Redesigning an antibody against a bacterial ribonuclease HI family protein

The target is a bacterial ribonuclease HI family protein: MKAFIDGASRGNPGPASTGVQLLDDSGAVLKEHGRTLGVQTNNVAEYEALLDALRLAKDLGATELLVHSDSLLLVKQVQGEYRVKNAGLALLKAKAAALIREFSVVKLVHVRRELNKDADRLANMALDGTPI

The starting antibody, numbered sequentially along each chain: VH: EVQLVESGGGLVQPGGSLRLSCAASGFTFSRYDMHWVRQAPGKGLEWVASILPLFSVRYYADSVKGRFTISADTSKNTAYLQMNSLRAEDTAVYYCARSLSPISLTAGYWGQGTLVTVSS VL: DIQMTQSPSSLSASVGDRVTITCRASQSIYGYFAWYQQKPGKAPKLLIYSDTTLQSGVPSRFSGSRSGTDFTLTISSLQPEDFATYYCQQSDYTTATFGQGTKVEIK

Structure prediction before any mutation:
């Protein structure tokens, strides 16, 4: 299963949301999701998008997940290459780690923003109140 | 022990085709990125292609896109590089490599290489 | 595309010398960065990954550092087995780029 995730914040901090698209291995869309977060930083929104993707993928029965994110900070912090200095982000990382342990494999990869447009659209639809 | 053994190199004419194999052992094959990297005689290293077999994800250098196909057979623990429309500039030693870990893209383990010569 | 420019292209040094090799990226790197050593007729060997982390079995005389788009490999006291060509590499999910190499020769 593949996931594309994006966290949006309009003003950092500002009105924030998550966008998540889940696909099967053939590229067919299994799930599209958006969730508002209230006022949050962009980094919090990115972590919350990861948590949403992990929960949704688990609910769909996935044991192996490839997560695409345009947030290098998220990818590097979750994979243990960057230290997490912010206490709020450290808590979100701990929640992500707990969910990741329930999978056989979770891999996070960084992608350019141009390759993450559907997740960005879903995050913005949530902020705009557009139904998904 | 991690072992990678390339095979299938040889002499081929321009416009010809060749298939390289990378037989892997000592690890769970499907969980790691596999890479092909080539080195022309007396030249530097050039990345060619990568595959993550578990998710059927493939990437190519612009110089080989449309001509080369990377694939994997997880039942045989083998990665492949199908090379079509070969050119003289494709002459190189071709290495296969495995990522350092399931979460890394860095090539941590390398095969011995196989020589491909494209000459009329 | 990200270009990786190594400096110098070659150098001559004596055993015991401090050797420094620089790799400059043409733009900011957000992916993976590594240093490789290659001896004639041999496959490359990973020395350093994630900018500064030594691979298992690599002697502590090797070190890596980063300042912005500049990456440095340092050999604190050159040994006979360190005469080789060194490559930097960046990689992201969709591409990888090697530097052109730096040949370290015996003086």
């Amino acid at each position: 299963m593949k996931a594309f995730i994006d966290g949006a914040s309009r003003g950092n901090p500002g009105p924030a949301s998550t966008g998540v698209q889940l696909l099967d291995d053939s590229g067919a869309v299994l799930k599209e999701h958006g969730r508002t977060l209230g006022v949050q930083t962009n980094n919090v929104a990115e972590y919350e998008a990861l948590l949403d993707a992990l929960r949704l993928a688990k609910d769909l029965g996935a044991t192996e997940l490839l997560v695409h994110s345009d947030s290098l900070l998220l990818v590097k912090q979750v994979q243990g290459e960057y230290r997490v200095k912010n206490a709020g982000l450290a808590l979100l990382k701990a929640k992500a780690a707990a969910l990741i342990r329930e999978f056989s494999v979770v891999k996070l990869v960084h992608v350019r923003r141009e390759l993450n447009k559907d997740a960005d659209r879903l995050a913005n639809m949530a902020l705009d109140g557009t139904p998904i | 022990e991690v072992q990678l053994v390339e095979s299938g190199g040889g002499l081929v004419q321009p416009g010809g085709s060749l298939r390289l194999s990378c037989a892997a052992s000592g690890f769970t094959f499907s969980r790691y990125d596999m890479h092909w990297v080539r080195q022309a005689p007396g030249k530097g290293l050039e990345w060619v292609a990568s595959i993550l077999p578990l998710f059927s994800v493939r990437y190519y250098a612009d110089s080989v896109k449309g001509r080369f196909t990377i694939s994997a057979d997880t039942s045989k623990n083998t990665a492949y590089l199908q090379m079509n429309s070969l050119r003289a500039e494709d002459t190189a030693v071709y290495y296969c490599a495995r990522s350092l870990s399931p979460i890394s893209l860095t090539a941590g383990y390398w095969g011995q290489g196989t020589l491909v010569t494209v000459s009329s | 595309d990200i270009q990786m420019t190594q400096s110098p292209s070659s150098l001559s040094a004596s055993v015991g010398d401090r050797v420094t090799i620089t790799c400059r990226a043409s733009q900011s790197i957000y992916g993976y960065f590594a240093w490789y050593q290659q001896k004639p007729g041999k496959a490359p060997k990973l020395l350093i990954y994630s900018d500064t982390t030594l691979q298992s079995g690599v002697p502590s005389r090797f070190s890596g550092s980063r300042s912005g788009t500049d990456f440095t490999l340092t050999i604190s006291s050159l040994q006979p087995e360190d005469f080789a060509t060194y490559y930097c590499q960046q990689s992201d999910y969709t591409t990888a780029t090697f530097g052109q190499g730096t040949k370290v020769e015996i003086k």

All structures here are computed models, and the binding outcomes are predictions drawn from them, not measurements.

Problem: Might VH L54P with F55M be expected to weaken binding?

Solution: Yes, poorer binding is expected. VH Leu54 rests against target Glu64 and Val105, and VH Phe55 covers target strand residues Glu64, Leu65 and Leu66. The variant cannot be placed reliably. Proline may distort the loop, while methionine lacks the flat ring.

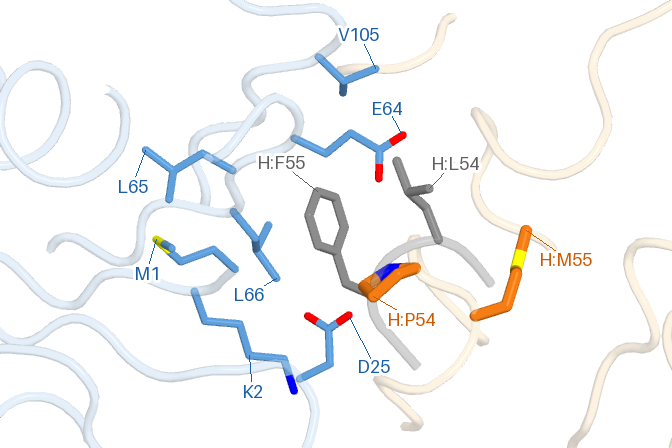
VH L54P and F55M overlaid on the earlier pose near target Glu64 and Leu66, with old side chains gray, new ones orange and target residues blue. Dashes in these pictures mark polar contacts in a single prediction; only those that persist from model to model count as bonds in the text.

Problem: Is the VH L54I, F55L variant a poorer predicted binder than the working design?

Solution: Yes, a poorer one, with no dependable binding position. Both side chains stay hydrophobic, which suggests that this patch also depends on shape and size.

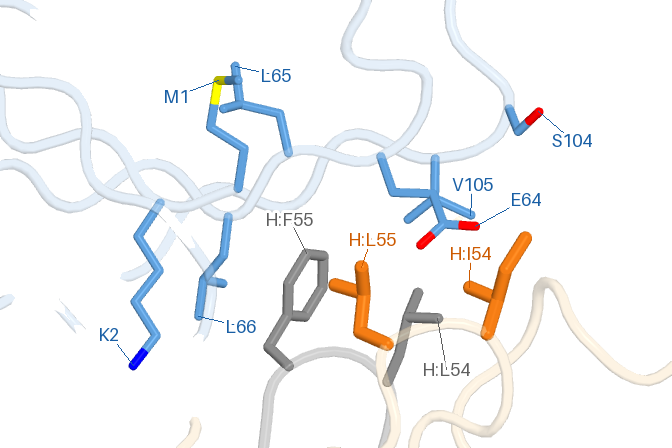
VH L54I and F55L near target Glu64, Leu66 and Val105.

Problem: True or false: VH I103V with VL Y30D is predicted to bind less tightly.

Solution: False; it should bind more tightly, and becomes the working design. The smaller VH Val103 keeps its contact with target Gln79 and adds a backbone hydrogen bond to it. VL Asp30 touches target Leu72, as the tyrosine did. VH Phe55 also reaches target Lys107, and VL Tyr32 meets target Lys76. Either replacement could be responsible.

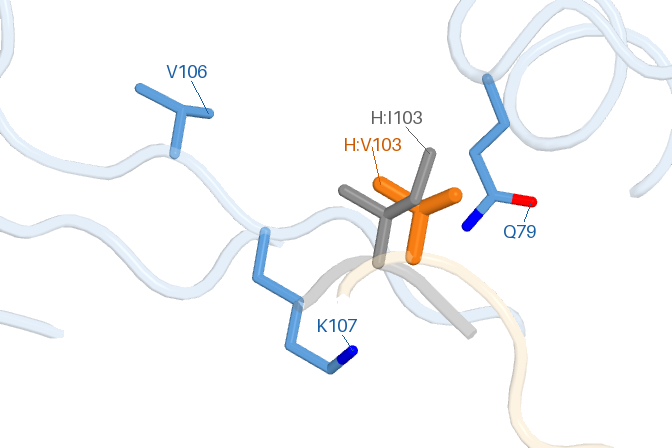
VH I103V near target Gln79.

Problem: Could you say whether VL S50H with Y93L improves predicted attachment?

Solution: No, it should attach far less well, and its placement is uncertain. VL Ser50 hydrogen-bonds to target Glu81, while VL Tyr93 spans target His68, Val109 and Val111. Leucine may be too small to cover that surface.

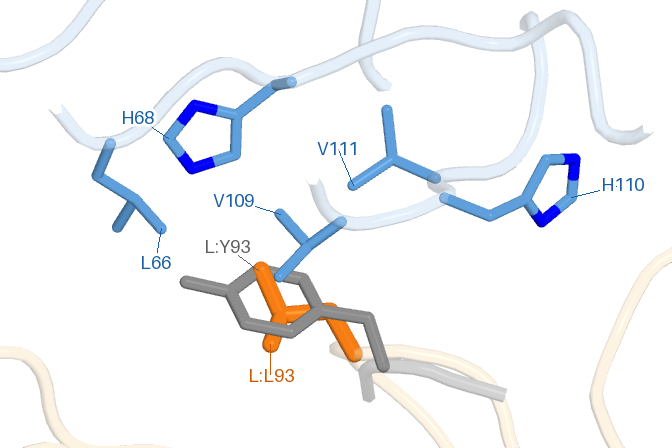
VL Y93L near target His68, Val109 and Val111.

Problem: Might VH F55T with VL S50Y, D92Y and T94D be expected to bind more poorly?

Solution: Yes, far poorer binding is expected, and no convincing complex emerges. Threonine probably cannot match the broad packing of VH Phe55. However, the VL replacements also alter the partner of target Glu81 and two residues grazing target Arg112, so the cause is unresolved.

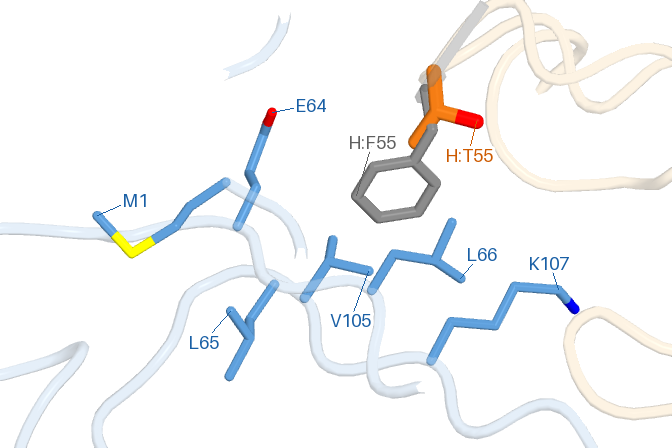
VH F55T overlaid on the earlier pose near target Leu66 and Lys107.

Problem: Is the VH L54E, VL D30F variant a poorer predicted binder?

Solution: Yes, much poorer, with no trustworthy fit. Glutamate at VH 54 may repel target Glu64, and phenylalanine at VL 30 may crowd target Leu72.

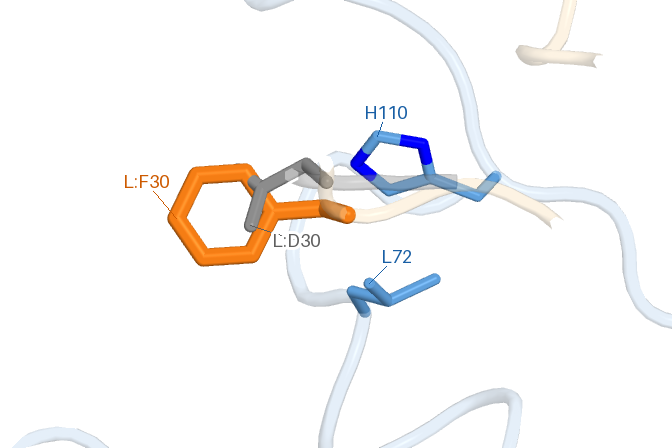
VL D30F overlaid on the earlier pose near target Leu72 and His110.

Problem: True or false: VH L52D with VL S50Y loosens predicted binding.

Solution: False; predicted binding tightens, and both are kept. Where leucine only leaned on target Lys107, VH Asp52 forms a salt bridge, joining VH Asp33 at that positive charge. VL Tyr50 preserves the hydrogen bond to target Glu81 and adds packing against it and target Lys76. These gains apparently outweigh losses that include the backbone hydrogen bonds of VH Pro102 and Val103.

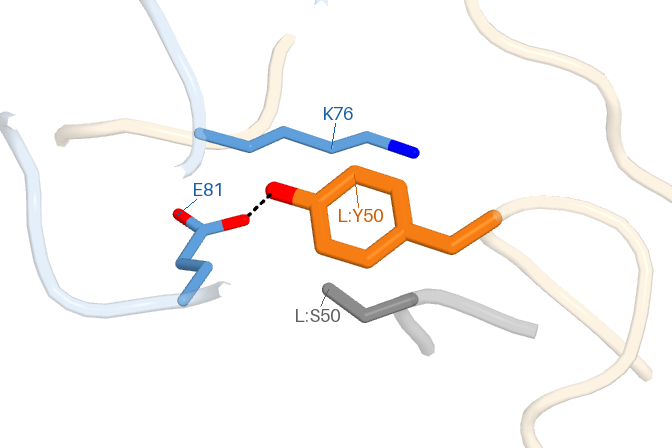
VL S50Y near target Lys76 and Glu81.

Problem: Could you say whether VH P102E with VL Y32M, Y93S and T95Q should attach better?

Solution: No, it should attach far less well, and its contacts cannot be assigned. In the working design, VL Tyr93 lies across target Leu66, Val109 and Val111, and VL Tyr32 touches target Leu72. Losing these rings plausibly costs more than changing the other two residues, which hardly reach the target.

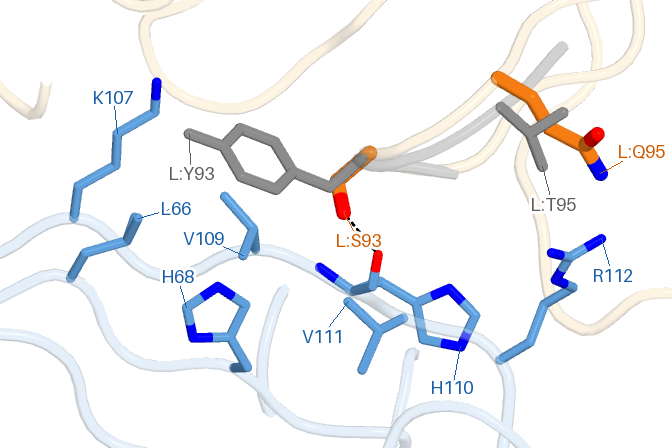
VL Y93S and T95Q near target Val109, Val111 and Arg112.

Problem: Might VH P102E with VL T94I be expected to weaken binding?

Solution: Yes, poorer binding is expected. VH Glu102, like the proline, only brushes target Lys107. VL Ile94 retains contact with target Leu115 and adds Val111, but VL Tyr50 loses its hydrogen bond to target Glu81, and VH Val103 loses its contact there. Extra hydrophobic contact need not help overall.

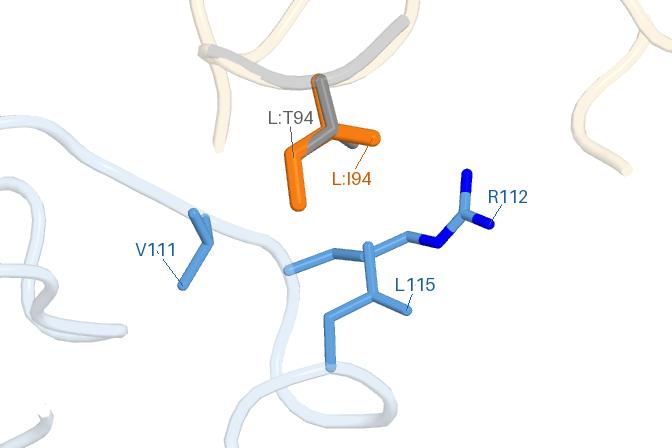
VL T94I near target Val111 and Leu115.

Problem: Is the variant with VH D33E and L54K plus VL G31P and T95I a poorer predicted binder?

Solution: Yes, far poorer, with no reliable placement. Glutamate keeps the charge of VH Asp33, but may be too long for its salt bridge to target Lys107. The other positions make only glancing contacts, though proline replacing VL Gly31 could strain its loop.

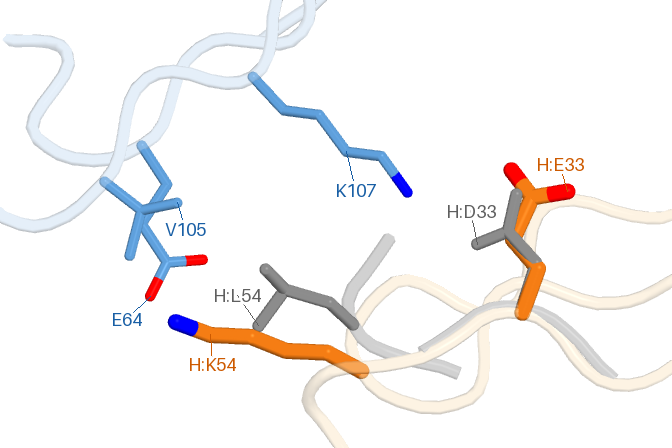
VH D33E and L54K overlaid on the earlier pose near target Glu64, Val105 and Lys107.

Problem: True or false: VH P53I, P102E, L105I and G108A together loosen predicted binding.

Solution: False; it should be tighter, and all four enter the working design. Their own contacts explain little: VH Glu102 and Ile105 skim target Lys107 and Val109, respectively, and the others make no lasting contact. The benefit may be indirect. VH Val103 regains its backbone hydrogen bond to target Gln79 and VL Tyr32 gains a hydrogen bond to the backbone of target His110, although VL Tyr50 loses its bond to target Glu81.

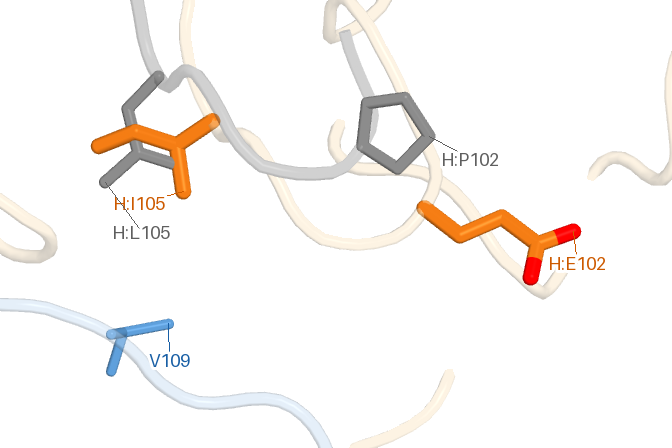
VH P102E and L105I with target Val109.

Problem: Could you say whether VH E102V with VL D30Y, Y32F and T94S improves predicted attachment?

Solution: No, it should attach much less well, and the modelled complex is unreliable. Phenylalanine lacks the hydroxyl that probably links VL Tyr32 to target His110. Added bulk beside target Leu72 and a lost methyl group beside target Leu115 may also contribute.

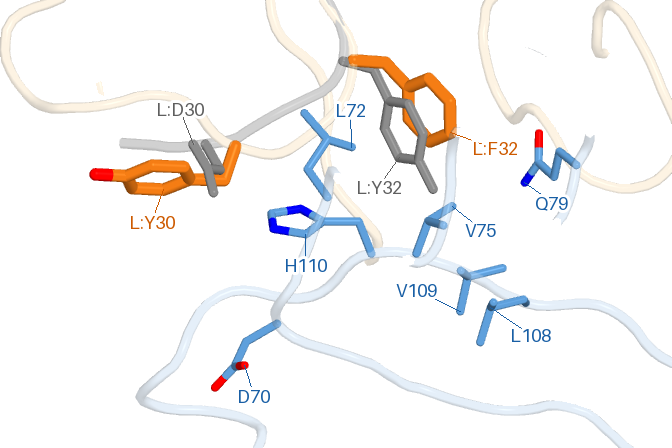
VL D30Y and Y32F overlaid on the earlier pose near target Leu72 and His110.

Problem: Might VH V103S with VL D92L be expected to bind more poorly?

Solution: Yes, far poorer binding is expected, without a credible docking position. VL Asp92 now holds target Arg112 through a salt bridge and a hydrogen bond to its backbone, and a leucine side chain can make neither. Serine at VH 103 also offers less surface to target Gln79.

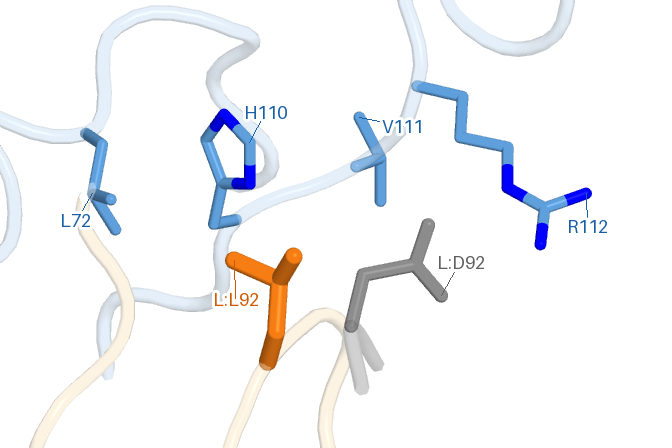
VL D92L near target Val111 and Arg112.

Problem: Is the VH S101T, VL T94I variant a poorer predicted binder?

Solution: Yes, far poorer, and the contacts do not explain why. VH 101 makes no stable contact either way, and VL 94 still touches target Leu115. Both trials containing VL T94I fare worse, but neither isolates it.

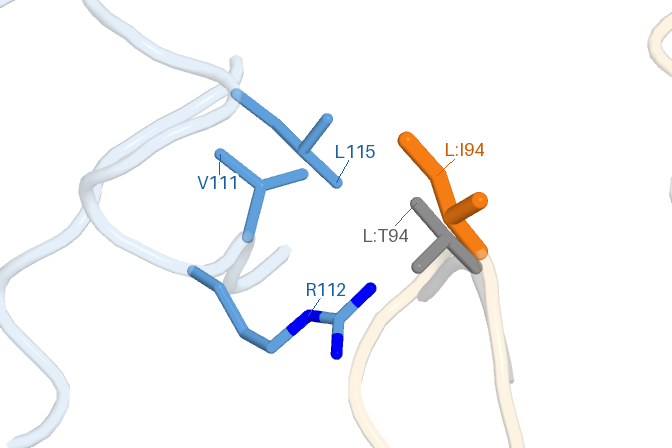
VL T94I near target Val111, Arg112 and Leu115.

The best design overall carries VH L52D, P53I, P102E, I103V, L105I and G108A with VL Y30D and S50Y. It is predicted to bind far better than the start, with moderate confidence in its interface: VH: EVQLVESGGGLVQPGGSLRLSCAASGFTFSRYDMHWVRQAPGKGLEWVASIDILFSVRYYADSVKGRFTISADTSKNTAYLQMNSLRAEDTAVYYCARSLSEVSITAAYWGQGTLVTVSS VL: DIQMTQSPSSLSASVGDRVTITCRASQSIDGYFAWYQQKPGKAPKLLIYYDTTLQSGVPSRFSGSRSGTDFTLTISSLQPEDFATYYCQQSDYTTATFGQGTKVEIK

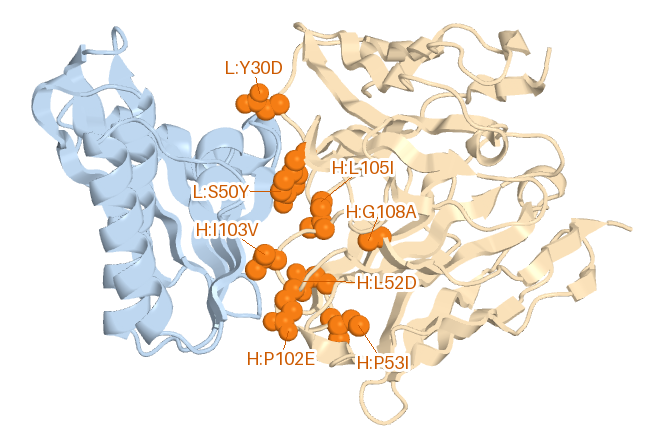
The final complex, with the target pale blue, the binder pale orange and changed side chains as orange spheres.

Against this target, the predictions favor short acidic side chains facing positive charges: VH Asp33 and Asp52 at target Lys107, VL Asp51 at target Lys76, and VL Asp92 at target Arg112. They favor aromatic rings over the target's strands, with VH Phe55 on Glu64 through Leu66 and VL Tyr93 on His68, Val109 and Val111.

Tyrosines that both pack and hydrogen-bond suit VL 32, beside target His110, and VL 50, among target Lys76, Gln79 and Glu81. Compact residues suit VH 103 (valine), VL 30 (aspartate) and VL 94 (threonine). Although replacements always come in groups here, the predictions argue against removing those rings, lengthening or neutralizing the salt-bridging aspartates, and treating hydrophobic side chains as interchangeable.